Our target is an adaptor protein containing a ClpS core domain, from the flowering plant group Mesangiospermae. The site is a mostly helical surface with a greasy middle and a rim of charged and polar side chains.

Here is the target sequence, which may be one domain of the protein: MHSSPPRNLQYQDRRKSQKRKSKKMAPPYRVILHNDNFNKREYVVQVLMKVIPGMTVDNAVNIMQEAHINGLAVVIVCAQADAEQHCMQLRGNGLLSSVEPDGGGC

And here is our starting design, a 79-residue minibinder: QNRRRSRRERRRRFYRMALIILILLQRLAEENPDAAEAAERVRSLLDRADDEDEPTEEEAEEVFQAAASMIRSFLRRHA

This is the structural model for those sequences.
């Protein structure tokens, strides 16, 4: 006994150009530093260098200045779990930080 | 000539140079107490700039030259 359940789904009869490569990339997230008027500039730079792996003093100064000028700056782009950990560490040191998806999928 | 734009650019360069030097000096201060004193002088310039008492170019240059001498001496020992 054999039954085909009805599907109201439109099948996609296109000729696909279907790539056979499987991608296992986690979607990227960006860690945002927001401007703050409470912390000294060198403290913000020091926290960035302490918390973010591979952060140079030159890059940290650029990020701090960009946040001051534009209201926010991207600190790093990484996998969601890492981004959330970095955000918590920045907040734990008194900085204003958030995480958001980096540009979506398409 | 746009004097306001030139002042803003000079101020940004000052902060950038001062912050880089300060952080390098703080790192050296772990081994060299004179670097801690130099770092304090750079921090004083930063505090003055934040308090509307912007240091002159000559004042900043003098402090930065002293800091560069210490950093150069450190680099020579570790080269």
């Amino acid at each position: 006994m054999h039954s085909s359940p009805p599907r109201n789904l439109q099948y996609q009869d296109r000729r696909k150009s279907q790539k056979r490569k499987s991608k296992k990339m986690a979607p990227p997230y960006r860690v945002i530093l927001h401007n703050d008027n409470f912390n000294k500039r060198e403290y913000v730079v020091q926290v960035l260098m302490k918390v973010i792996p591979g952060m140079t003093v030159d890059n940290a100064v650029n990020i701090m200045q960009e946040a001051h000028i534009n209201g926010l700056a991207v600190v790093i782009v990484c996998a969601q779990a890492d981004a959330e950990q970095h955000c918590m560490q920045l907040r734990g040191n008194g900085l204003l930080s958030s995480v958001e998806p980096d540009g979506g999928g398409c | 000539q746009n004097r306001r734009r030139s002042r803003r650019e000079r101020r940004r360069r000052f902060y950038r140079m001062a912050l880089i030097i300060l952080i390098l000096l703080q790192r050296l201060a772990e081994e060299n107490p004179d670097a801690a004193e130099a770092a304090e002088r750079v921090r004083s310039l930063l505090d003055r700039a934040d308090d509307e008492d912007e240091p002159t170019e000559e004042e900043a240059e003098e402090v930065f030259q002293a800091a560069a001498s210490m950093i150069r001496s450190f680099l020579r020992r570790h080269a």

Every structure and outcome you will meet is a computer's prediction, and none comes from the bench.

The binder's first helix lies along the target, from Ile69 past Val61 and Val57 toward Gln46. Its second helix reaches target Arg41 and Glu42. Each trial modifies the best design so far, the current lead, and is judged against it.

## Trial 1

We begin on the binder's second helix with p.Arg43Asn. The arginine forms a salt bridge with target Glu42.

The replacement is predicted to weaken binding, and the variant cannot be placed reliably on the target. Asparagine is short and neutral, so the lost charge pairing is a likely cause.

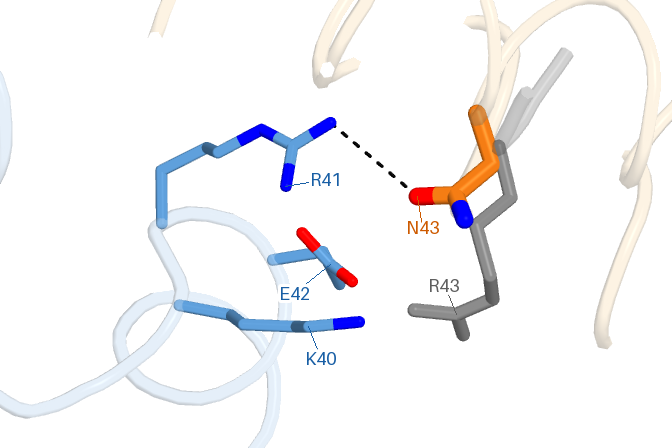
Binder p.Arg43Asn near target Lys40, Arg41 and Glu42, with the old side chain gray, the new one orange and the target blue, as in all close-ups. Throughout, dashed lines are the polar contacts of just the one model drawn; the text counts only contacts that most of the models share.

## Trial 2

Now take p.Gln26Asn with p.Arg43Asp. Gln26, on the first helix, hydrogen bonds to target Gln46, while Arg43 pairs with Glu42.

The calculation disfavors the pair and leaves the binding mode uncertain. Aspartate could repel Glu42 and asparagine could fall short of Gln46, but we cannot separate the two effects.

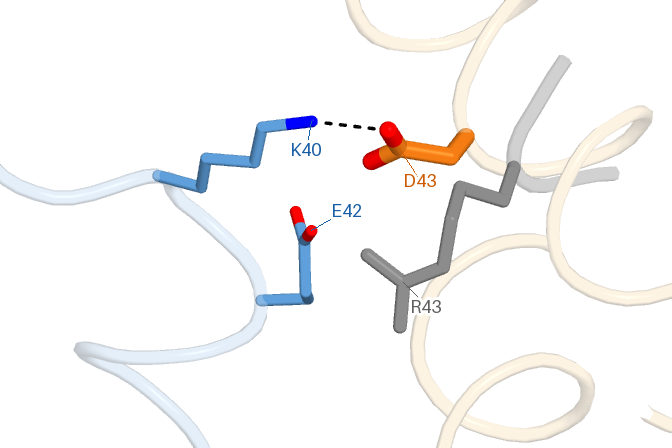
Binder p.Arg43Asp with target Lys40 and Glu42.

## Trial 3

Next come p.Leu19Phe and p.Asp50Ile. Leu19, on the first helix, rests against target Arg41 and Glu42. Asp50, on the second, forms a salt bridge with that same arginine.

The predicted effect is negative, again without a dependable placement. Isoleucine cannot pair with a charge, which may be the trouble; the ring at 19 is not tested alone.

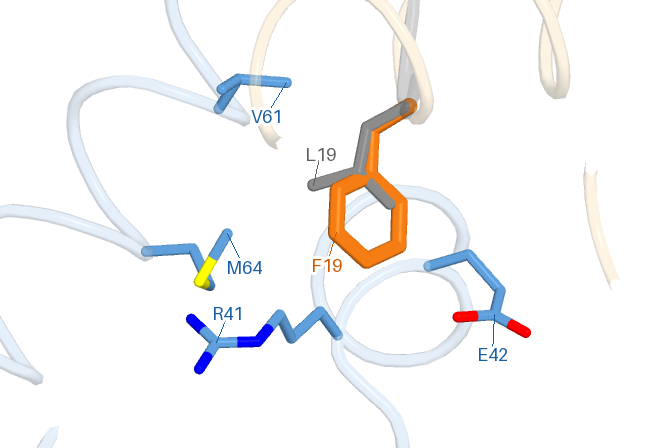
Binder p.Leu19Phe, overlaid on the earlier design's pose, with target Arg41, Glu42, Val61 and Met64.

## Trial 4

Farther along the first helix is p.Arg27Lys. This arginine only grazes target Met49.

Predicted binding is essentially unchanged. Lysine grazes Met49 too, and binder Leu19 picks up a contact with target Val61. One long, positive side chain seems as good as another at this edge. We stay with the starting design.

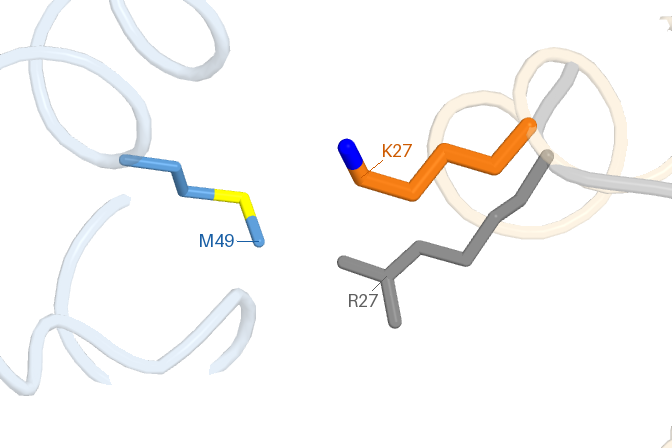
Binder p.Arg27Lys beside target Met49.

## Trial 5

Toward the other end of that helix we have p.Arg12Tyr. The arginine leans on target Ile69.

This replacement is predicted to strengthen binding. Tyrosine keeps Ile69, adds packing against Gln65 and hydrogen bonds to Asn62, while binder Leu19 gains contact with Val61. A flat ring with a polar tip probably suits this mixed surface. Tyr12 goes into the current lead.

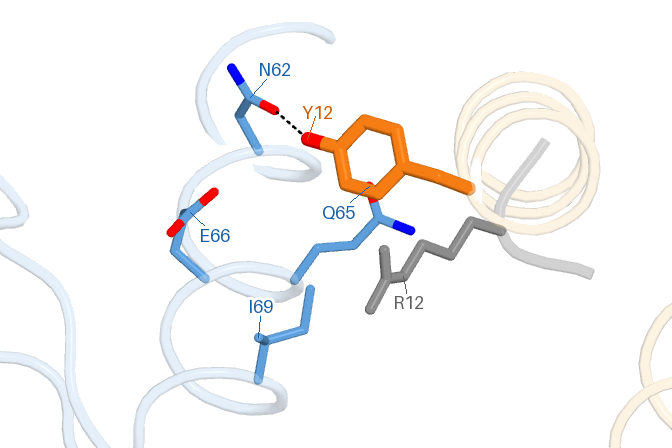
Binder p.Arg12Tyr among target Asn62, Gln65, Glu66 and Ile69.

## Trial 6

Consider p.Ile20Met with p.Leu22His, midway along the first helix. Ile20 sits against target Val57, and Leu22 against Glu42.

Together they are computed to be strongly unfavorable, and no trustworthy complex emerges. A more flexible chain at 20, a polar ring at 22, or both might spoil the close packing.

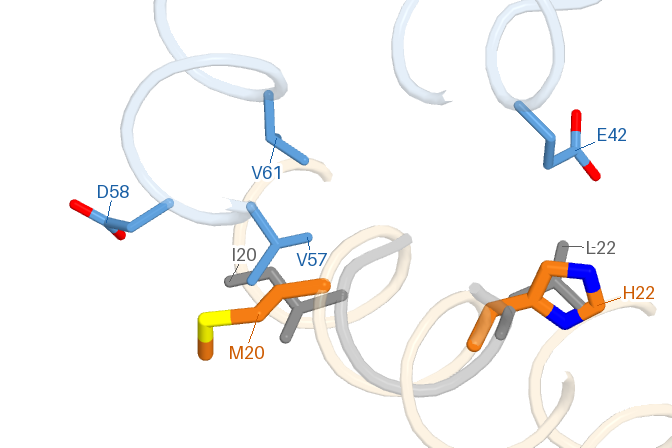
Binder p.Ile20Met and p.Leu22His with target Glu42, Val57, Asp58 and Val61.

## Trial 7

Here two neighbors change, through p.Tyr15Arg and p.Arg16Trp. In the current lead, Tyr15 contacts target Arg41 and Arg16 contacts Val61.

The calculation heavily disfavors this variant and cannot settle where it sits. Arginine at 15 would bring a positive charge toward Arg41, and tryptophan at 16 may be too bulky. Either could be responsible.

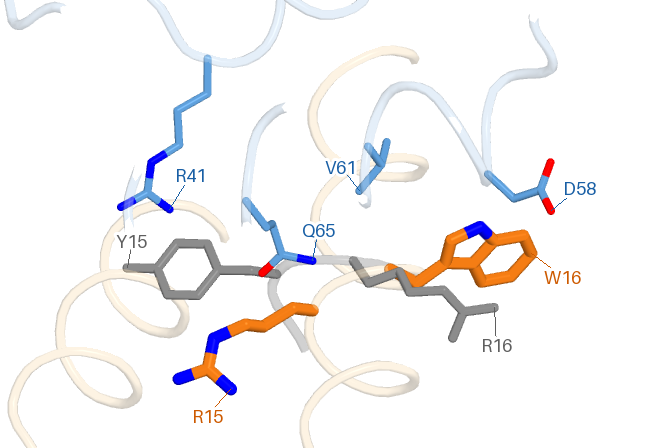
Binder p.Tyr15Arg and p.Arg16Trp with target Arg41, Asp58, Val61 and Gln65.

## Trial 8

We turn to p.Ile23Lys. This first-helix isoleucine nestles among target Glu42, Val45, Gln46 and Val57.

Binding is predicted to weaken sharply, and the docking becomes uncertain. Even with Glu42 nearby, pushing a charge against two valines is probably costly.

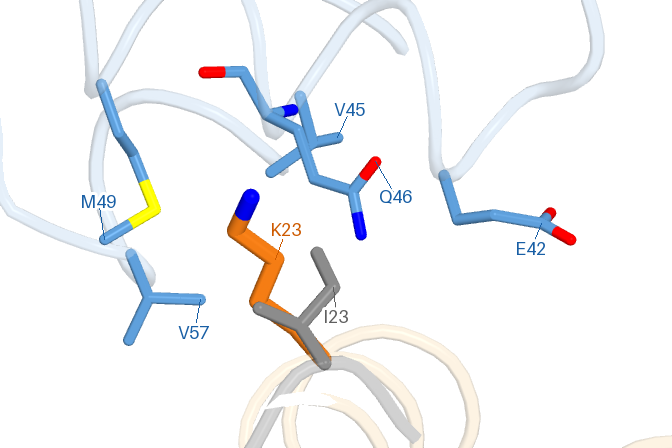
Binder p.Ile23Lys, overlaid on the earlier design's pose, with target Glu42, Val45, Gln46, Met49 and Val57.

## Trial 9

At the same spot we try p.Ile23Val, along with p.Glu52Gly. Ile23 has the neighbors we just met, and Glu52 lies in a binder loop with no consistent target contact.

The calculation favors the combination. Valine keeps the isoleucine's partners, and glycine makes no lasting contact, so the contacts do not explain the gain or say which replacement earns it. Both enter the current lead.

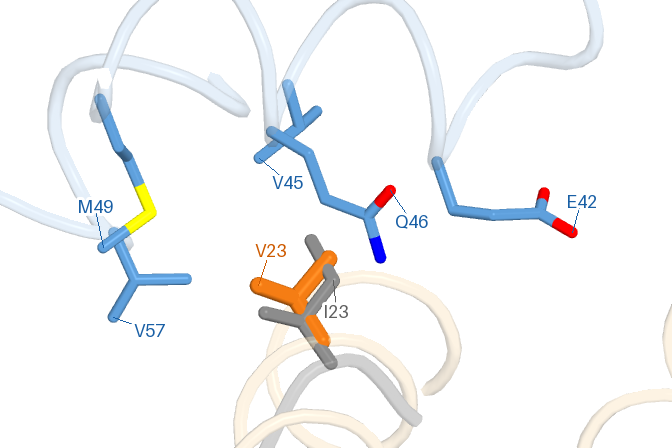
Binder p.Ile23Val among target Glu42, Val45, Gln46, Met49 and Val57.

## Trial 10

Now we combine p.Tyr12Asn and p.Leu19Met. Tyr12 hydrogen bonds to target Asn62 and Gln65 and lies against Gln65 and Ile69. Leu19 touches Arg41, Glu42, Val61 and Met64.

The predicted effect is strongly negative. Methionine retains the leucine's partners, whereas asparagine holds no stable contact. That points toward the loss of the tyrosine, though it does not clear methionine.

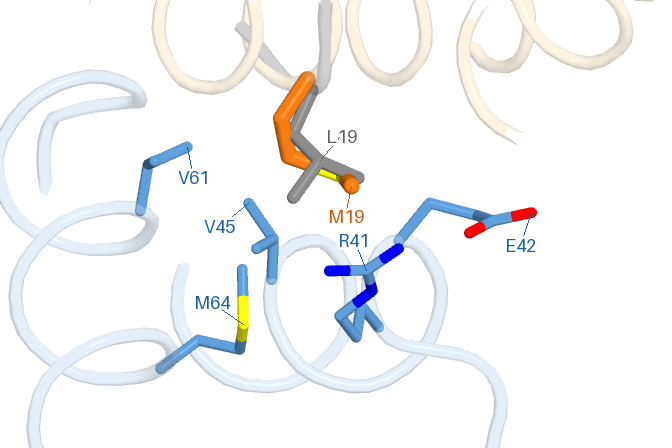
Binder p.Leu19Met with target Arg41, Glu42, Val45, Val61 and Met64.

## Trial 11

Both p.Leu22Tyr and p.Arg43Glu face target Glu42. Leu22 rests on it, and Arg43 both touches it and forms a salt bridge with it, while lying near the similarly charged target Lys40.

This pair is computed to be unfavorable. Tyrosine still contacts Glu42, but binder Glu43 puts a negative charge beside it, as does binder Asp47, which now pairs with Lys40. Binder Val23 trades Glu42, Val45 and Gln46 for Met49. Repulsion plausibly shifts the interface, in keeping with the earlier trials at 43.

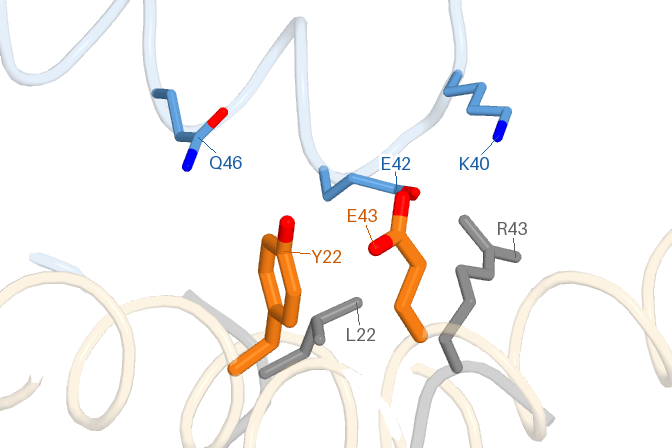
Binder p.Leu22Tyr and p.Arg43Glu with target Lys40, Glu42 and Gln46.

## Trial 12

What about p.Leu24Phe? This first-helix leucine has no regular contact with the target.

The calculation disfavors it. Phenylalanine finds no partner either, yet binder Arg16 and Ile20 lose target Val61, and Tyr12 loses a backbone hydrogen bond with Gln65. Perhaps the larger ring changes how the helix sits.

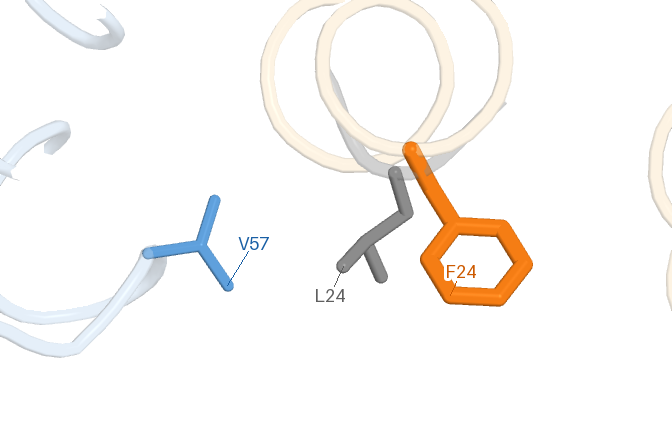
Binder p.Leu24Phe with target Val57.

## Trial 13

We move on to p.Gln26Thr with p.Arg27Tyr. Gln26 hydrogen bonds to target Gln46, and Arg27 brushes Met49.

Together they are predicted to weaken binding. Tyrosine settles against Met49, but threonine hardly reaches Gln46. Binder Val23 loses Gln46 too, and Arg43 is no longer near target Lys40. Threonine may be too short to make a useful contact here.

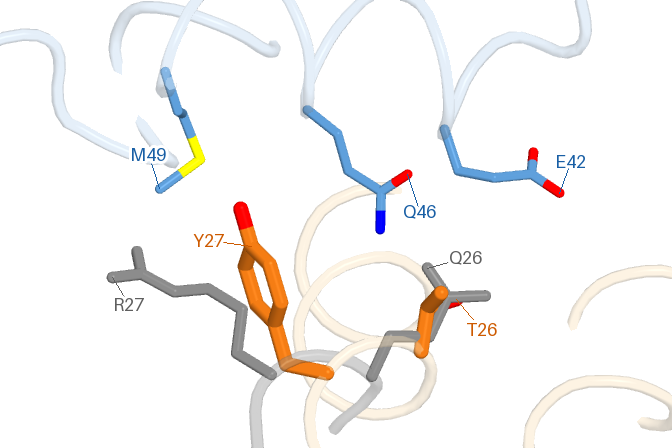
Binder p.Gln26Thr and p.Arg27Tyr with target Glu42, Gln46 and Met49.

## Trial 14

Now take p.Arg27Tyr alone, again replacing that light touch on target Met49.

The predicted effect is about neutral. The ring packs against Met49 to no evident benefit, which suggests that threonine caused the previous setback. The current lead keeps Arg27.

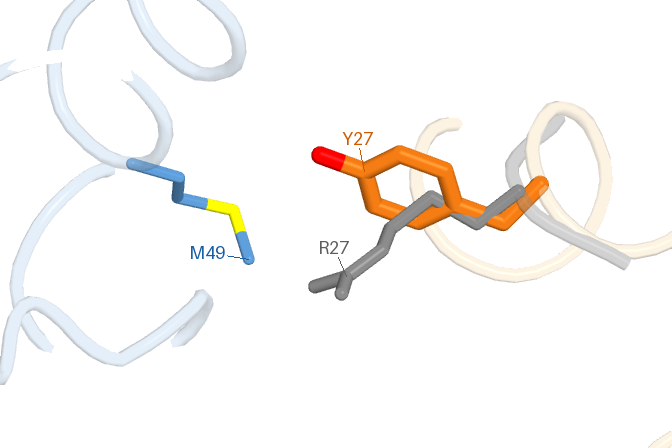
Binder p.Arg27Tyr beside target Met49.

## Trial 15

Back on the second helix, p.Asp50His replaces the salt-bridge partner of target Arg41.

This is computed to be highly unfavorable. Histidine only skims Arg41. Farther away, binder Tyr12 loses Ile69 and its backbone hydrogen bond with Gln65, and Ile20 loses Val61. The negative charge seems to anchor the whole arrangement, which would also fit the isoleucine variant.

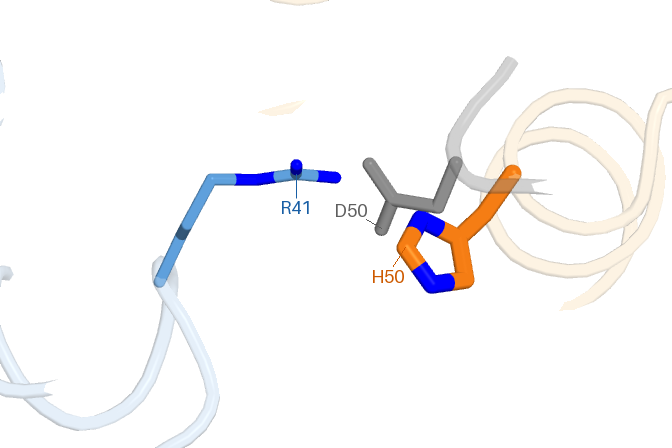
Binder p.Asp50His beside target Arg41.

## Trial 16

Here we pair p.Arg16Gln with p.Gln26Glu. Arg16 lies against target Val61, and Gln26 hydrogen bonds to Gln46.

The pair is disfavored by the calculation. Gln16 keeps Val61 and adds a hydrogen bond to Asn62. Glu26 still bonds to Gln46, but brings negative charge near Glu42. Binder Val23 loses Glu42, and Arg43 is no longer close to Lys40. Repulsion at 26 or the missing positive charge at 16 could explain the result.

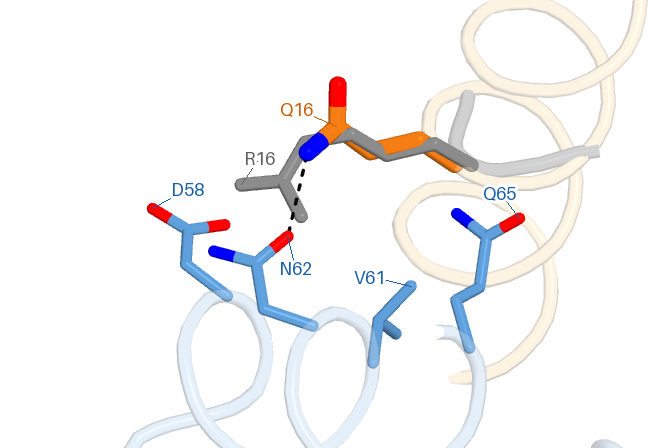
Binder p.Arg16Gln with target Asp58, Val61, Asn62 and Gln65.

## Trial 17

Next are p.Leu19Tyr and p.Gln26Leu. Leu19 contacts target Arg41, Glu42, Val61 and Met64, while Gln26 has its hydrogen bond to Gln46.

The predicted effect is positive. Tyrosine keeps the leucine's partners and adds a hydrogen bond to Arg41, and Leu26 packs against Glu42. These gains seem to outweigh the lost bond at 26, along with the lost contacts of binder Tyr15 with Arg41 and Val23 with Gln46. We cannot divide the credit, and both replacements join the current lead.

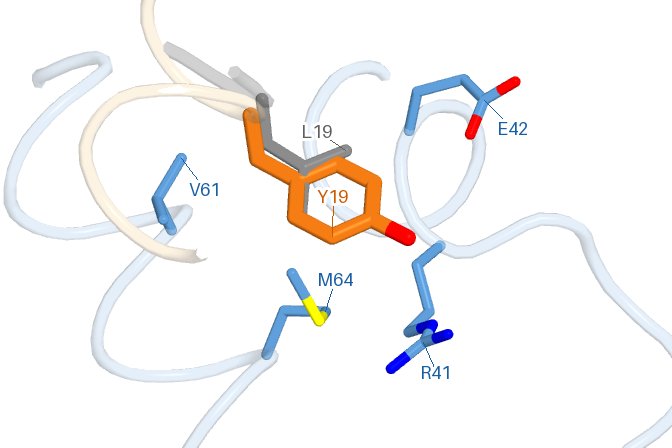
Binder p.Leu19Tyr with target Arg41, Glu42, Val61 and Met64.

## Trial 18

Consider p.Arg16Lys with p.Glu31Lys, both on the first helix. Arg16 now hydrogen bonds to the backbone of target Asp58, and Glu31 has no persistent contact.

The calculation sees little difference. Lys16 forms a salt bridge with Asp58, touches Val61 and hydrogen bonds to Asn62, while binder Tyr12 loses its own bond to Asn62. Lys31 stays unengaged. The gains and losses may simply cancel, and neither replacement is kept.

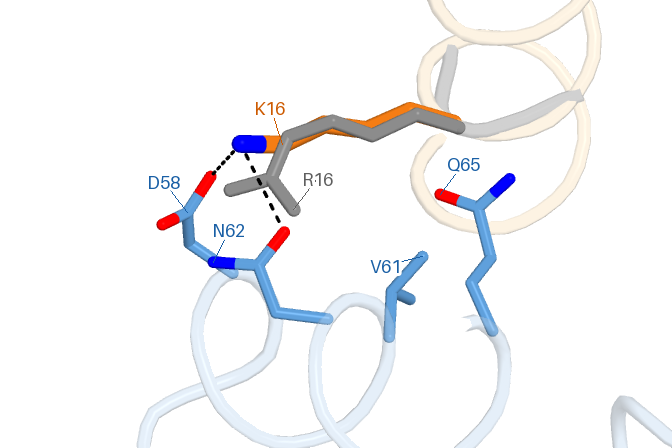
Binder p.Arg16Lys, with the old binder overlaid on the new pose, near target Asp58, Val61, Asn62 and Gln65.

## What the predictions favor

The best design comes from trial 17 and carries p.Arg12Tyr, p.Leu19Tyr, p.Ile23Val, p.Gln26Leu and p.Glu52Gly. It is computed to be far more favorable than the start, with a confidently modelled interface.

Here is its sequence: QNRRRSRRERRYRFYRMAYIILVLLLRLAEENPDAAEAAERVRSLLDRADDGDEPTEEEAEEVFQAAASMIRSFLRRHA

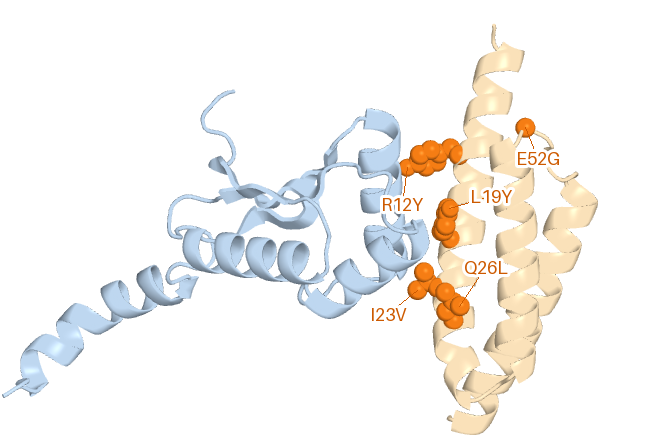
The final complex, with the target pale blue, the binder pale orange and side chains that differ from the start as orange spheres.

So what does this target want? On the binder's first helix, the predictions favor tyrosines that both pack and hydrogen bond: one at 12, against target Asn62, Gln65, Glu66 and Ile69, and one at 19, against Arg41, Glu42, Val61 and Met64. They favor branched, nonpolar side chains in the middle, with Ile20 on target Val57, Asp58 and Val61, Val23 on Glu42, Val45 and Val57, and Leu22 and Leu26 on Glu42. Position 16 appears suited to a long, positive side chain near Asp58, while 27 is tolerant. The preferences at 16, 19, 20, 22 and 26, like the choice of valine at 23, rest on paired replacements and are less certain.

On the second helix, the predictions favor keeping both salt bridges, binder Arg43 to target Glu42 and binder Asp50 to target Arg41. They argue against breaking those pairs, bringing more negative charge toward Glu42, placing a charge at 23 or adding bulk at 24.